# Reading a charged, ridged surface: an antibody Fv against a tellurite resistance protein

The surface in question is a strand edge with its neighboring loops and a short helical stretch. It is rich in lysine and arginine, broken by one exposed acid, with a greasy patch of proline, phenylalanine and leucine alongside. It belongs to a bacterial tellurite resistance protein, and the sequence shown may be only one domain of it.

The target: MKSLPPNVAAYKRTDIFTKDTTPKGLLAQHRTLEGVWGKIVVLEGHLTYVIDDNDGETLELSPAQFGVVEPQVIHHVSPQNGVKFYVEFYK

The starting binder is an antibody Fv, with a heavy chain (HC) and a light chain (LC): VH: EVKLVESEGGLVQPGSSMKFSCTASGFTFSDYLMAWVRQVPGKGLEWVANISIEGTSADYLDSLKSRFIISRDNAKNILYLQMSSLKSEDTATYYCARDDGLDYYGYWGQGTTLTVSS VL: DIVMTQSQKFMSTSVGDRVSVTCKASQNIEYSVAWYQQKPGQSPKALIYSADTRASGVPDRFTGSGSGTDFTLTINNVQSEDLAYFCQQNYNDKATFGGGTKLEIK

Folding the sequences together gives this model.
């Protein structure tokens, strides 16, 4: 999982999601646009973050460990009970 | 509970300037990308501008860049649209809209009508 | 700019019918489409985002489908209040809308 580049800035974010309120689009494989990075921020609990592209990674995100979404990389998330998280977008 | 309320519209002459405000409540305003979308009579919906969460960057419909300025005051929870050199084709209902971060506008104001006529 | 085309401006239908509203993008936008309903004198209401995901509180008689360039909103059991429908691309931060499709209810 790569780090956010130092030259990008946050420009939008989502609502805070729980397991029951996580949109279907985040549970299915999807990707961000060219030039758009994502930061998956866990406020409480745990979130499984799956990078679905050729290199394949599965990470367990928590308040101590945010996720980074590279532009155009196919990924999805699996929220666990008790999670609260949001996604912040950078360009 | 989320509420977006645009300032009152008006009838103005071509060449005039006008500023709309949109007062937000029921959510943390500074967490969301905000937009103006207008509905031109007979032509439907047209995106006007959006502004980043910090108010440091904005995107505009290309034809409006030179005349329209979007801004926000995160301390007051107000979104603004400053419009100058108004033309008859700017006649529309203007909506304040919140980007839910998932590539759609989930919340819209009731709209405010600008009429530009001699 | 990404152009969203709704080729049918008007569609005649009856209460209880199944209607499909189509929208074509000028380039591949993957799943980056939303659908809105608008009733006269009201602001738009989001129905579908990410091509096939219903927004909160939207009844399941509205379904979205498609990817790439061709997208469809299917409305089952059309009701007398179903009036106008717009697609929107959000593949980039410069959103564009289709011209709209108005239902004429018999």

Numbering runs sequentially along each chain. Binder residues always carry HC or LC; a residue without either label is the target's. Structures and outcomes here are all computed, and none has been tested at the bench.

At the start, HC Asp31 pairs with Arg13, HC Arg98 with Asp15, and LC Asp93 with Lys12 and Lys91. HC Leu33 and HC Ile53 lie along the strand at Tyr11, while HC Leu102 sits in the greasy patch. Each variant is compared with the incumbent, the best design so far.

## LC Tyr49Asn/LC Thr53Gln

In the incumbent, LC Tyr49 rests on Pro23, and LC Thr53 only grazes Lys24. What happens when both become amides?

This variant is predicted to be strongly deleterious, so the incumbent stays. The model finds no trustworthy placement for either new residue. One plausible factor is the loss of tyrosine's large ring from Pro23.

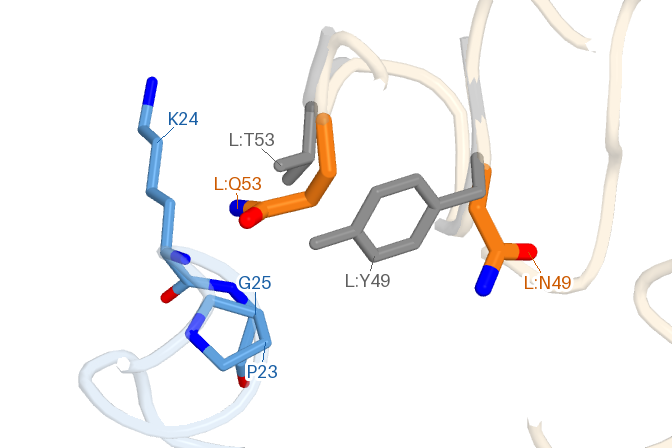
LC Thr53Gln and LC Tyr49Asn near Pro23, Lys24 and Gly25, with old side chains gray, new ones orange and target residues blue. These views use one predicted model apiece and draw its polar contacts as dashes; the text counts only contacts that most of the models share.

## HC Tyr32Arg/HC Leu33Ala/LC Asn90Gly

HC Tyr32 hydrogen-bonds to Asp15, HC Leu33 covers Tyr11 and Lys12, and LC Asn90 has no steady contact.

The combination is predicted to be neutral, and the incumbent is kept. HC Arg32 now forms a salt bridge with Asp15, while HC Ala33 keeps Lys12 but loses Tyr11. The added charge pairing may offset the smaller side chain next door.

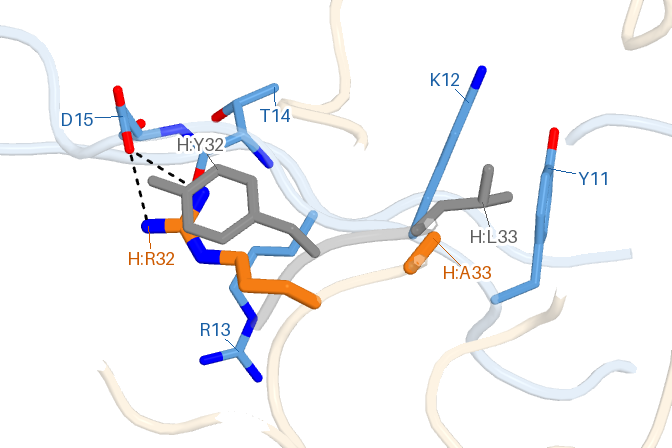
HC Tyr32Arg and HC Leu33Ala beside Tyr11, Lys12, Arg13, Thr14 and Asp15.

## HC Ser57Leu/HC Asp100Asn

HC Ser57 touches nothing steadily. HC Asp100 sits close to Asp15, acid facing acid.

Here the change is expected to enhance affinity, and this variant becomes the incumbent. HC Leu57 packs against Lys91, and HC Asn100 hydrogen-bonds to Asp15. Removing a like-charge clash probably helps, though the two changes cannot be separated.

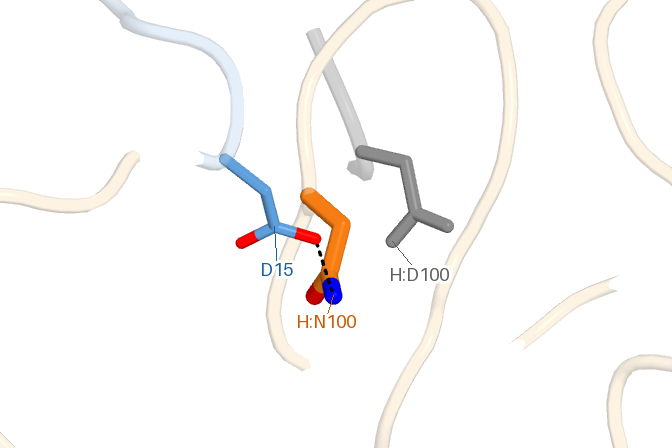
HC Asp100Asn beside Asp15.

## HC Leu33Trp/LC Asp93Gly

HC Leu33 packs on Tyr11 and Lys12. LC Asp93 hydrogen-bonds to Tyr11 and forms a salt bridge with Lys12.

The pair is expected to reduce affinity greatly, leaving the incumbent in place. Neither new residue is placed with confidence, so there are no contacts to read. Glycine cannot replace the negative charge opposite Lys12, which may be part of the problem.

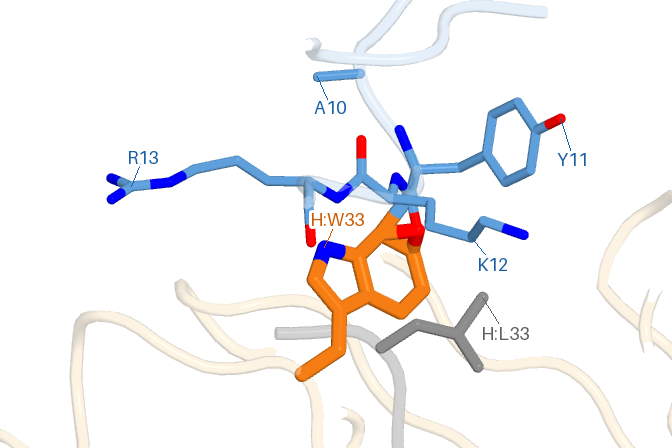
HC Leu33Trp beside Ala10, Tyr11, Lys12 and Arg13.

## HC Gly101Leu/LC Asp52Lys

HC Gly101 just brushes Arg13 and Thr14; LC Asp52 just brushes Lys24.

Despite the extra bulk, this variant is predicted to be strongly deleterious, and it is dropped. HC Leu101 packs on Thr14, Phe17, Pro23 and Phe89, and HC Asp99 gains a salt bridge with Lys12. But HC Leu102 loses Phe17, and LC Lys52 now lies against Lys24, where like charges probably repel.

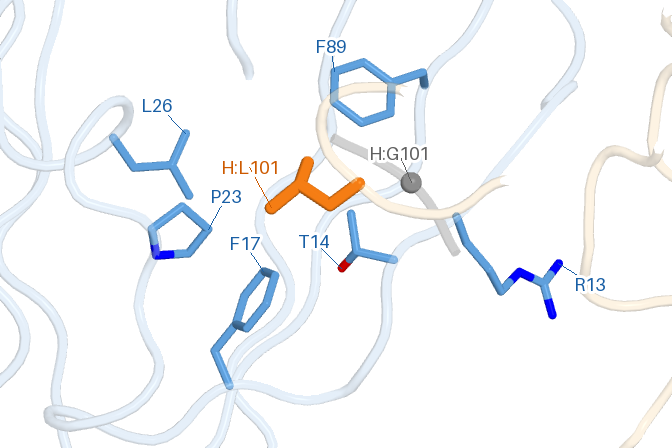
HC Gly101Leu near Arg13, Thr14, Phe17, Pro23, Leu26 and Phe89.

## HC Asn100Tyr/HC Gly101Gln

HC Asn100 holds its hydrogen bond to Asp15, with the nearly contact-free HC Gly101 beside it.

Affinity is expected to fall sharply, so the incumbent stands. HC Tyr100 keeps the bond and also packs on Asp15, while HC Gln101 reaches Phe17. HC Leu102 loses Thr14 and Phe17, and LC Tyr91 loses Leu33. A side chain at HC 101 may be crowding out its neighbor.

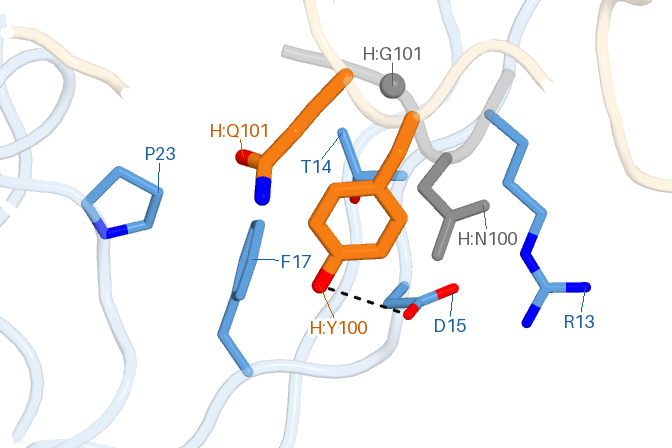
HC Gly101Gln and HC Asn100Tyr near Arg13, Thr14, Asp15, Phe17 and Pro23.

## HC Ile53Val/LC Ser50Tyr/LC Asp52Glu

HC Ile53 packs on Ala10, Tyr11 and Lys12 and shares a backbone hydrogen bond with Tyr11. LC Ser50 is idle, and LC Asp52 barely meets Lys24.

This trio is predicted to be beneficial and is carried forward. HC Val53 gives up Lys12 but keeps the rest, LC Tyr50 packs on Gly25, and LC Glu52 still makes only slight contact. The new tyrosine contact may contribute, but nothing isolates it.

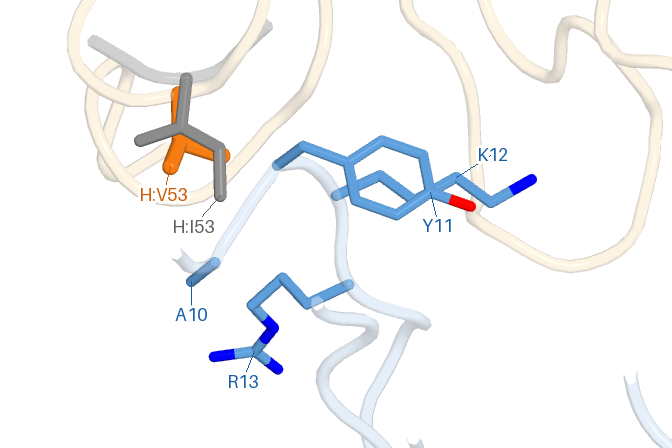
HC Ile53Val beside Ala10, Tyr11, Lys12 and Arg13.

## HC Arg98Tyr/HC Leu102Ile/LC Tyr91Met

HC Arg98 forms a salt bridge with Asp15. HC Leu102 packs on Thr14, Phe17, Pro23 and Leu26, and LC Tyr91 on Leu33.

The outcome is predicted to be neutral, with no change of incumbent. HC Tyr98 and LC Met91 scarcely touch their old partners, HC Ile102 keeps only Thr14 and Phe17, and HC Asp59 loses its salt bridge with Lys91. HC Val53 regains Lys12. These contacts alone would suggest something worse, and they don't explain the tie.

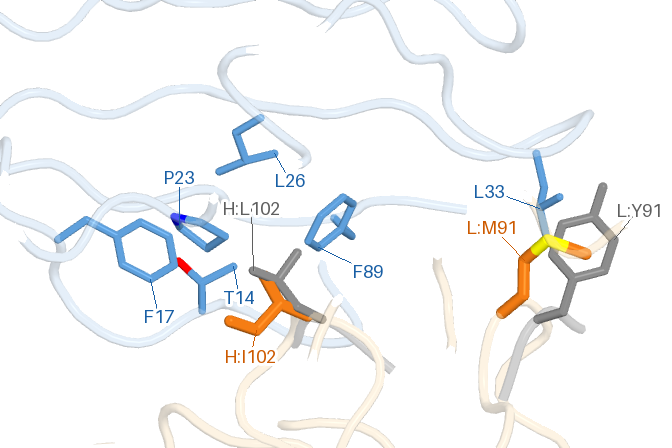
HC Leu102Ile and LC Tyr91Met near Thr14, Phe17, Pro23, Leu26, Leu33 and Phe89.

## HC Leu102Ile/LC Tyr50Ser/LC Thr53Asn

HC Leu102 still fills the greasy patch, LC Tyr50 packs on Gly25, and LC Thr53 packs on Pro23.

Together these changes are expected to enhance affinity, and the variant takes over as incumbent. HC Ile102 keeps Thr14, Phe17 and Pro23. The side chain of LC Ser50 hydrogen-bonds to the backbone of Lys24 and Gly25, and that of LC Asn53 to the backbone of Thr22 and Lys24. LC Tyr49 also gains a bond to the backbone of Thr21, and LC Tyr31 packs on Lys24. Small polar side chains probably suit this exposed backbone.

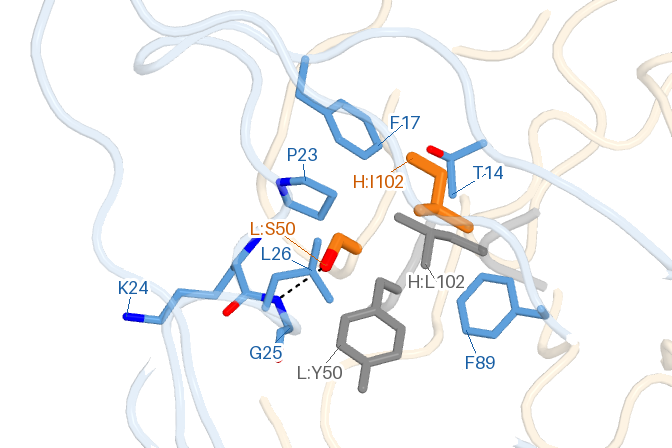
HC Leu102Ile and LC Tyr50Ser near Thr14, Phe17, Pro23, Lys24, Gly25, Leu26 and Phe89.

## HC Gly101Tyr/LC Tyr49Gln

HC Gly101 makes only glancing contacts, while LC Tyr49 packs on Pro23 and bonds to the backbone of Thr21.

This variant is predicted to be strongly deleterious and goes no further. HC Tyr101 packs on Thr14, Phe17 and Leu26, but HC Ile102 loses Thr14 and Phe17, and LC Gln49 barely touches the surface. New salt bridges, HC Asp99 to Lys12 and LC Glu52 to Lys24, do not rescue it. Crowding at HC 101 is again a reasonable suspicion.

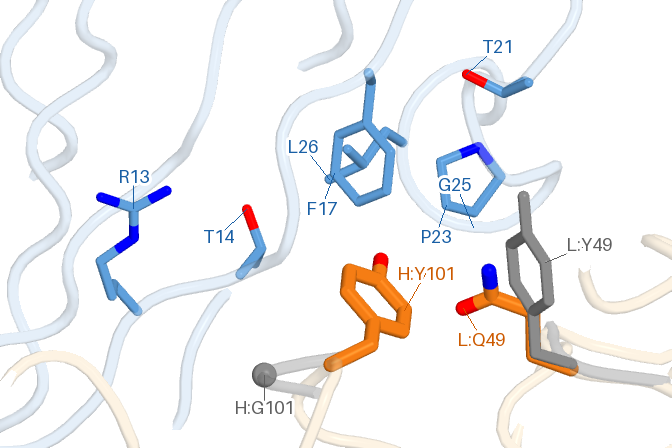
HC Gly101Tyr and LC Tyr49Gln near Arg13, Thr14, Phe17, Thr21, Pro23, Gly25 and Leu26.

## HC Asp31Glu/HC Tyr32Lys/LC Tyr31Asn

HC Asp31 pairs with Arg13, HC Tyr32 bonds to Asp15, and LC Tyr31 packs on Lys24, Gly25 and Ala28.

A large loss of affinity is expected, so the incumbent remains. HC Glu31 keeps its salt bridge, and HC Lys32 gains one with Asp15. On the light chain, LC Asn31 hardly reaches Gly25, and LC Ser50 loses all its contacts. Asparagine is probably too small to replace the tyrosine.

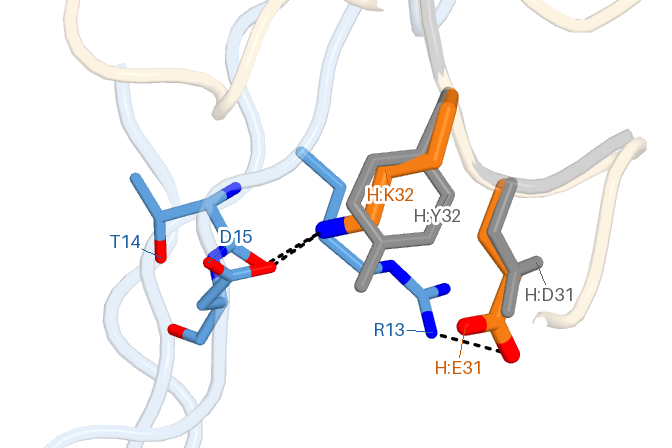
HC Tyr32Lys and HC Asp31Glu beside Arg13, Thr14 and Asp15.

## HC Ile102Trp/LC Glu52Tyr/LC Asn53Asp

HC Ile102 occupies the greasy patch, LC Glu52 packs on Lys24, and LC Asn53 bonds to the backbone of Thr22 and Lys24.

The set is predicted to be deleterious, and the incumbent holds. HC Trp102 spreads over Thr14, Pro23, Leu26, His30 and Phe89, and LC Asp53 gains a salt bridge with Lys24. LC Tyr52 barely touches Lys24, however, and LC Tyr31 loses all its packing. Tryptophan's bulk may disturb the fit.

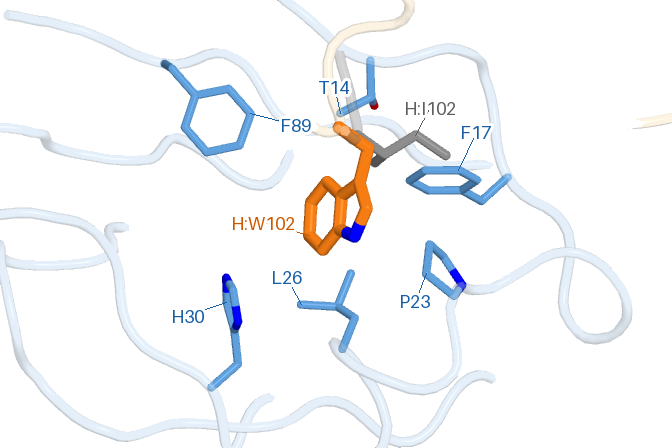
HC Ile102Trp near Thr14, Phe17, Pro23, Leu26, His30 and Phe89.

## HC Tyr32Ser/HC Ile102Met/LC Asp93Ile

HC Tyr32 bonds to Asp15, HC Ile102 packs on Thr14, Phe17 and Pro23, and LC Asp93 engages Tyr11 and Lys12.

Predicted to be strongly deleterious, this variant is set aside. HC Ser32 has no steady contact, HC Met102 loses Thr14, and LC Ile93 only skims Lys91. Isoleucine has no charge to pair with Lys12, a likely part of the cost.

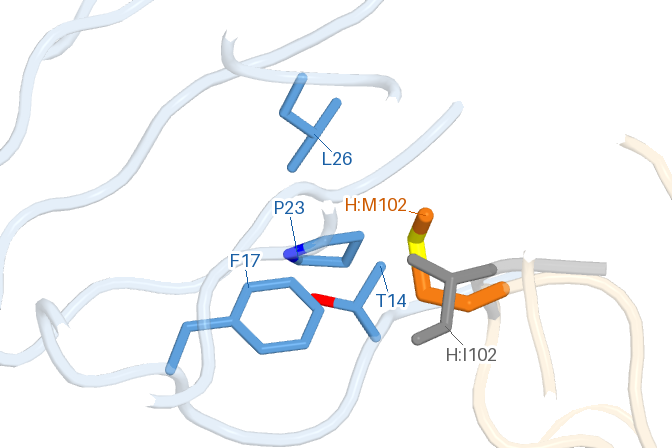
HC Ile102Met near Thr14, Phe17, Pro23 and Leu26.

## HC Tyr32Asn/HC Leu57Glu/LC Tyr49His

The old contacts are HC Tyr32 with Asp15, HC Leu57 with Lys91, and LC Tyr49 with Thr21 and Pro23.

These changes are expected to reduce affinity, and the incumbent survives. HC Asn32 and LC His49 make only slight contacts. HC Glu57 finds no steady partner, even with Lys91 in the area. LC Ser50 also loses its backbone bonds. The smaller side chains at HC 32 and LC 49 may simply fall short.

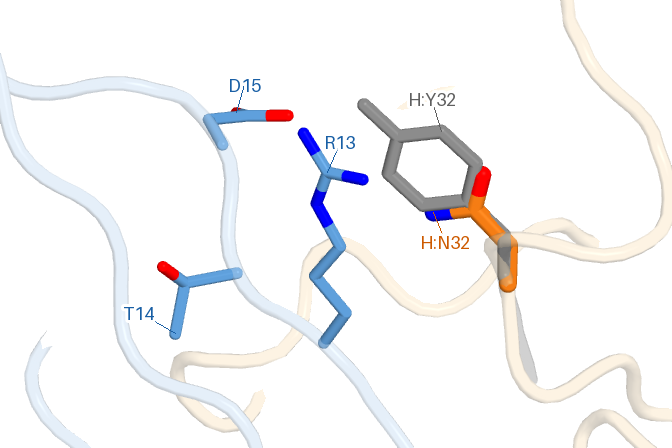
HC Tyr32Asn beside Arg13, Thr14 and Asp15.

## HC Asn100Pro/LC Tyr31Phe/LC Tyr49Arg

HC Asn100 holds Asp15 through both backbone and side chain. LC Tyr31 packs on Lys24, Gly25 and Ala28, and LC Tyr49 on Pro23.

The prediction is strongly deleterious, so nothing is carried forward. LC Phe31 keeps every packing contact, and LC Arg49 keeps its bond to Thr21 but trades Pro23 for Phe17. HC Pro100 barely touches Asp15; it has no side-chain amide to bond with, a likely weakness.

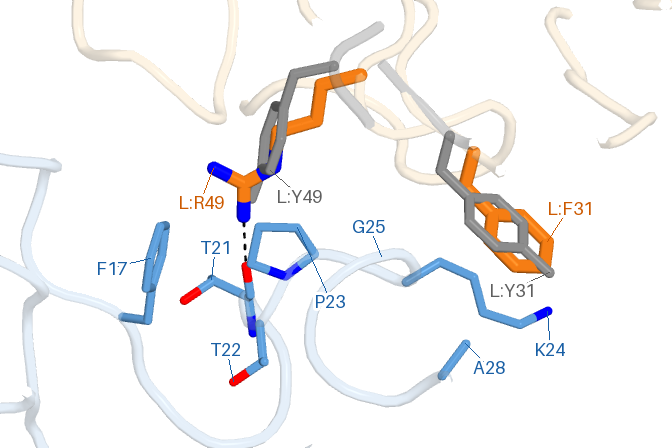
LC Tyr31Phe and LC Tyr49Arg near Phe17, Thr21, Thr22, Pro23, Lys24, Gly25 and Ala28.

## HC Asp31Gln/LC Asn53Val

HC Asp31 supplies the charge opposite Arg13, and LC Asn53 bonds to the backbone of Thr22 and Lys24.

Affinity is expected to drop severely, and the incumbent is retained. HC Gln31 still hydrogen-bonds to Arg13, but without a salt bridge. LC Val53 packs on Thr21 and, being nonpolar, cannot replace the lost hydrogen bonds. Either loss could matter.

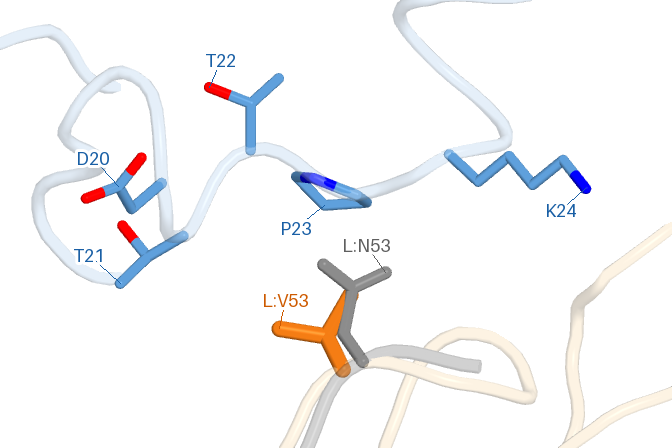
LC Asn53Val near Asp20, Thr21, Thr22, Pro23 and Lys24.

## HC Asn100Pro/LC Asn90Lys

HC Asn100 grips Asp15 as before, and LC Asn90 has no steady contact.

This pairing is predicted to be deleterious, and the incumbent stays. HC Pro100 keeps the backbone bond and packing on Asp15, but not the side-chain bond, which probably costs something. LC Lys90 touches nothing steadily. Contacts from HC Tyr32 to Asp15 and HC Leu57 to Lys91 also disappear.

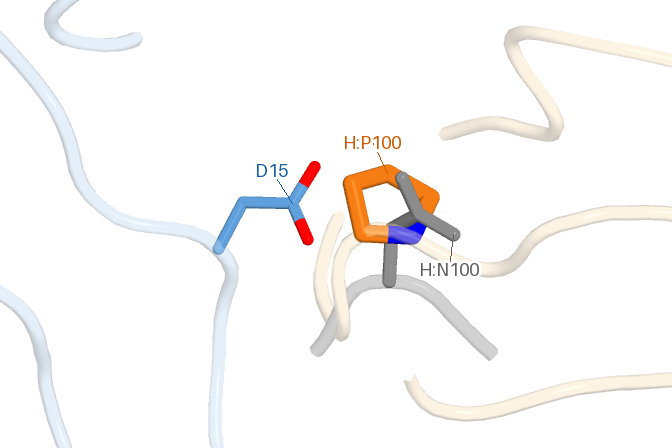
HC Asn100Pro beside Asp15.

## HC Leu57Ile/HC Asp99Glu/HC Asn100Trp

HC Leu57 packs on Lys91, HC Asp99 grazes Lys12 and Arg13, and HC Asn100 bonds to Asp15.

The result is predicted to be neutral, so the incumbent is unchanged. HC Ile57 keeps Lys91, HC Glu99 forms a salt bridge with Lys12, and HC Trp100 packs on Asp15 and Phe17. HC Tyr32 loses Asp15. The added salt bridge may balance the lost hydrogen bonds.

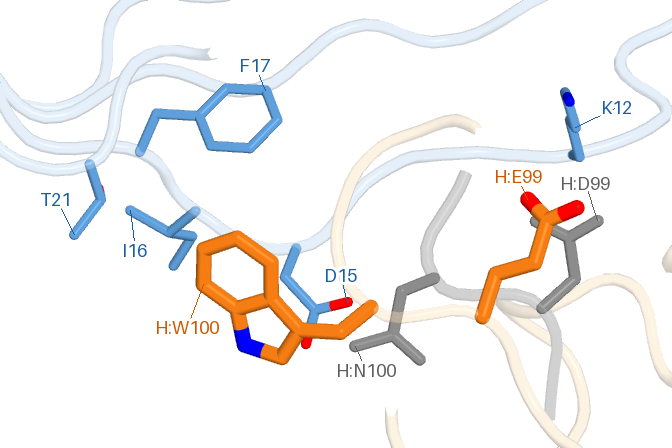
HC Asn100Trp and HC Asp99Glu near Lys12, Asp15, Ile16, Phe17 and Thr21.

## The design that stands

The overall best is the HC Leu102Ile/LC Tyr50Ser/LC Thr53Asn variant, which also carries the earlier accepted changes. It is predicted to be far better than the start.

The final sequence: VH: EVKLVESEGGLVQPGSSMKFSCTASGFTFSDYLMAWVRQVPGKGLEWVANISVEGTLADYLDSLKSRFIISRDNAKNILYLQMSSLKSEDTATYYCARDNGIDYYGYWGQGTTLTVSS VL: DIVMTQSQKFMSTSVGDRVSVTCKASQNIEYSVAWYQQKPGQSPKALIYSAENRASGVPDRFTGSGSGTDFTLTINNVQSEDLAYFCQQNYNDKATFGGGTKLEIK

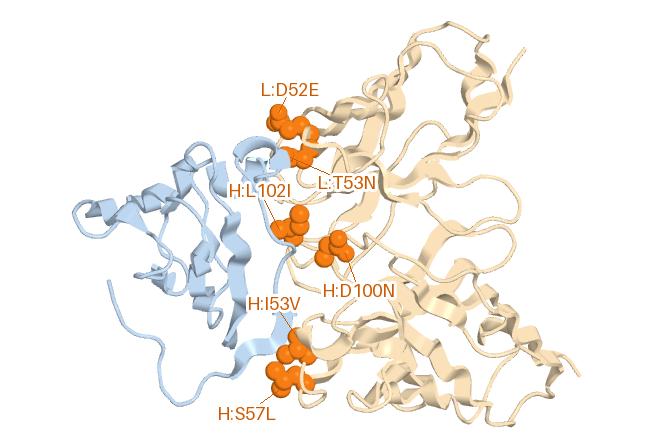
The whole final complex, target pale blue and binder pale orange, with side chains that differ from the start as orange spheres.

## What this target wants from a binder

Every variant combines changes, so these lessons are what the predictions favor, not proven rules.

Match the charges. Acids at HC 31 and LC 93 suit Arg13 and Lys12; variants lacking either acid fare much worse. Near Asp15, avoid another acid: asparagine at HC 100 looks good, tryptophan is tolerated in one combination, and proline appears only in losing ones. HC Tyr32 also serves Asp15, with arginine a possible substitute.

Fill the greasy patch moderately. Leucine or isoleucine at HC 102 fits, whereas methionine and tryptophan occur only in weaker variants. Keep HC 101 as glycine, since all three larger replacements accompany large losses. Along the strand, valine at HC 53 and leucine at HC 33 work well, and leucine or isoleucine at HC 57 covers Lys91.

On the light chain, keep tyrosine at 31 and 49; every replacement sits in a losing variant. Favor small polar side chains at 50 and 53, which can bond to the backbone from Thr22 to Gly25, and avoid a lysine at 52, facing Lys24.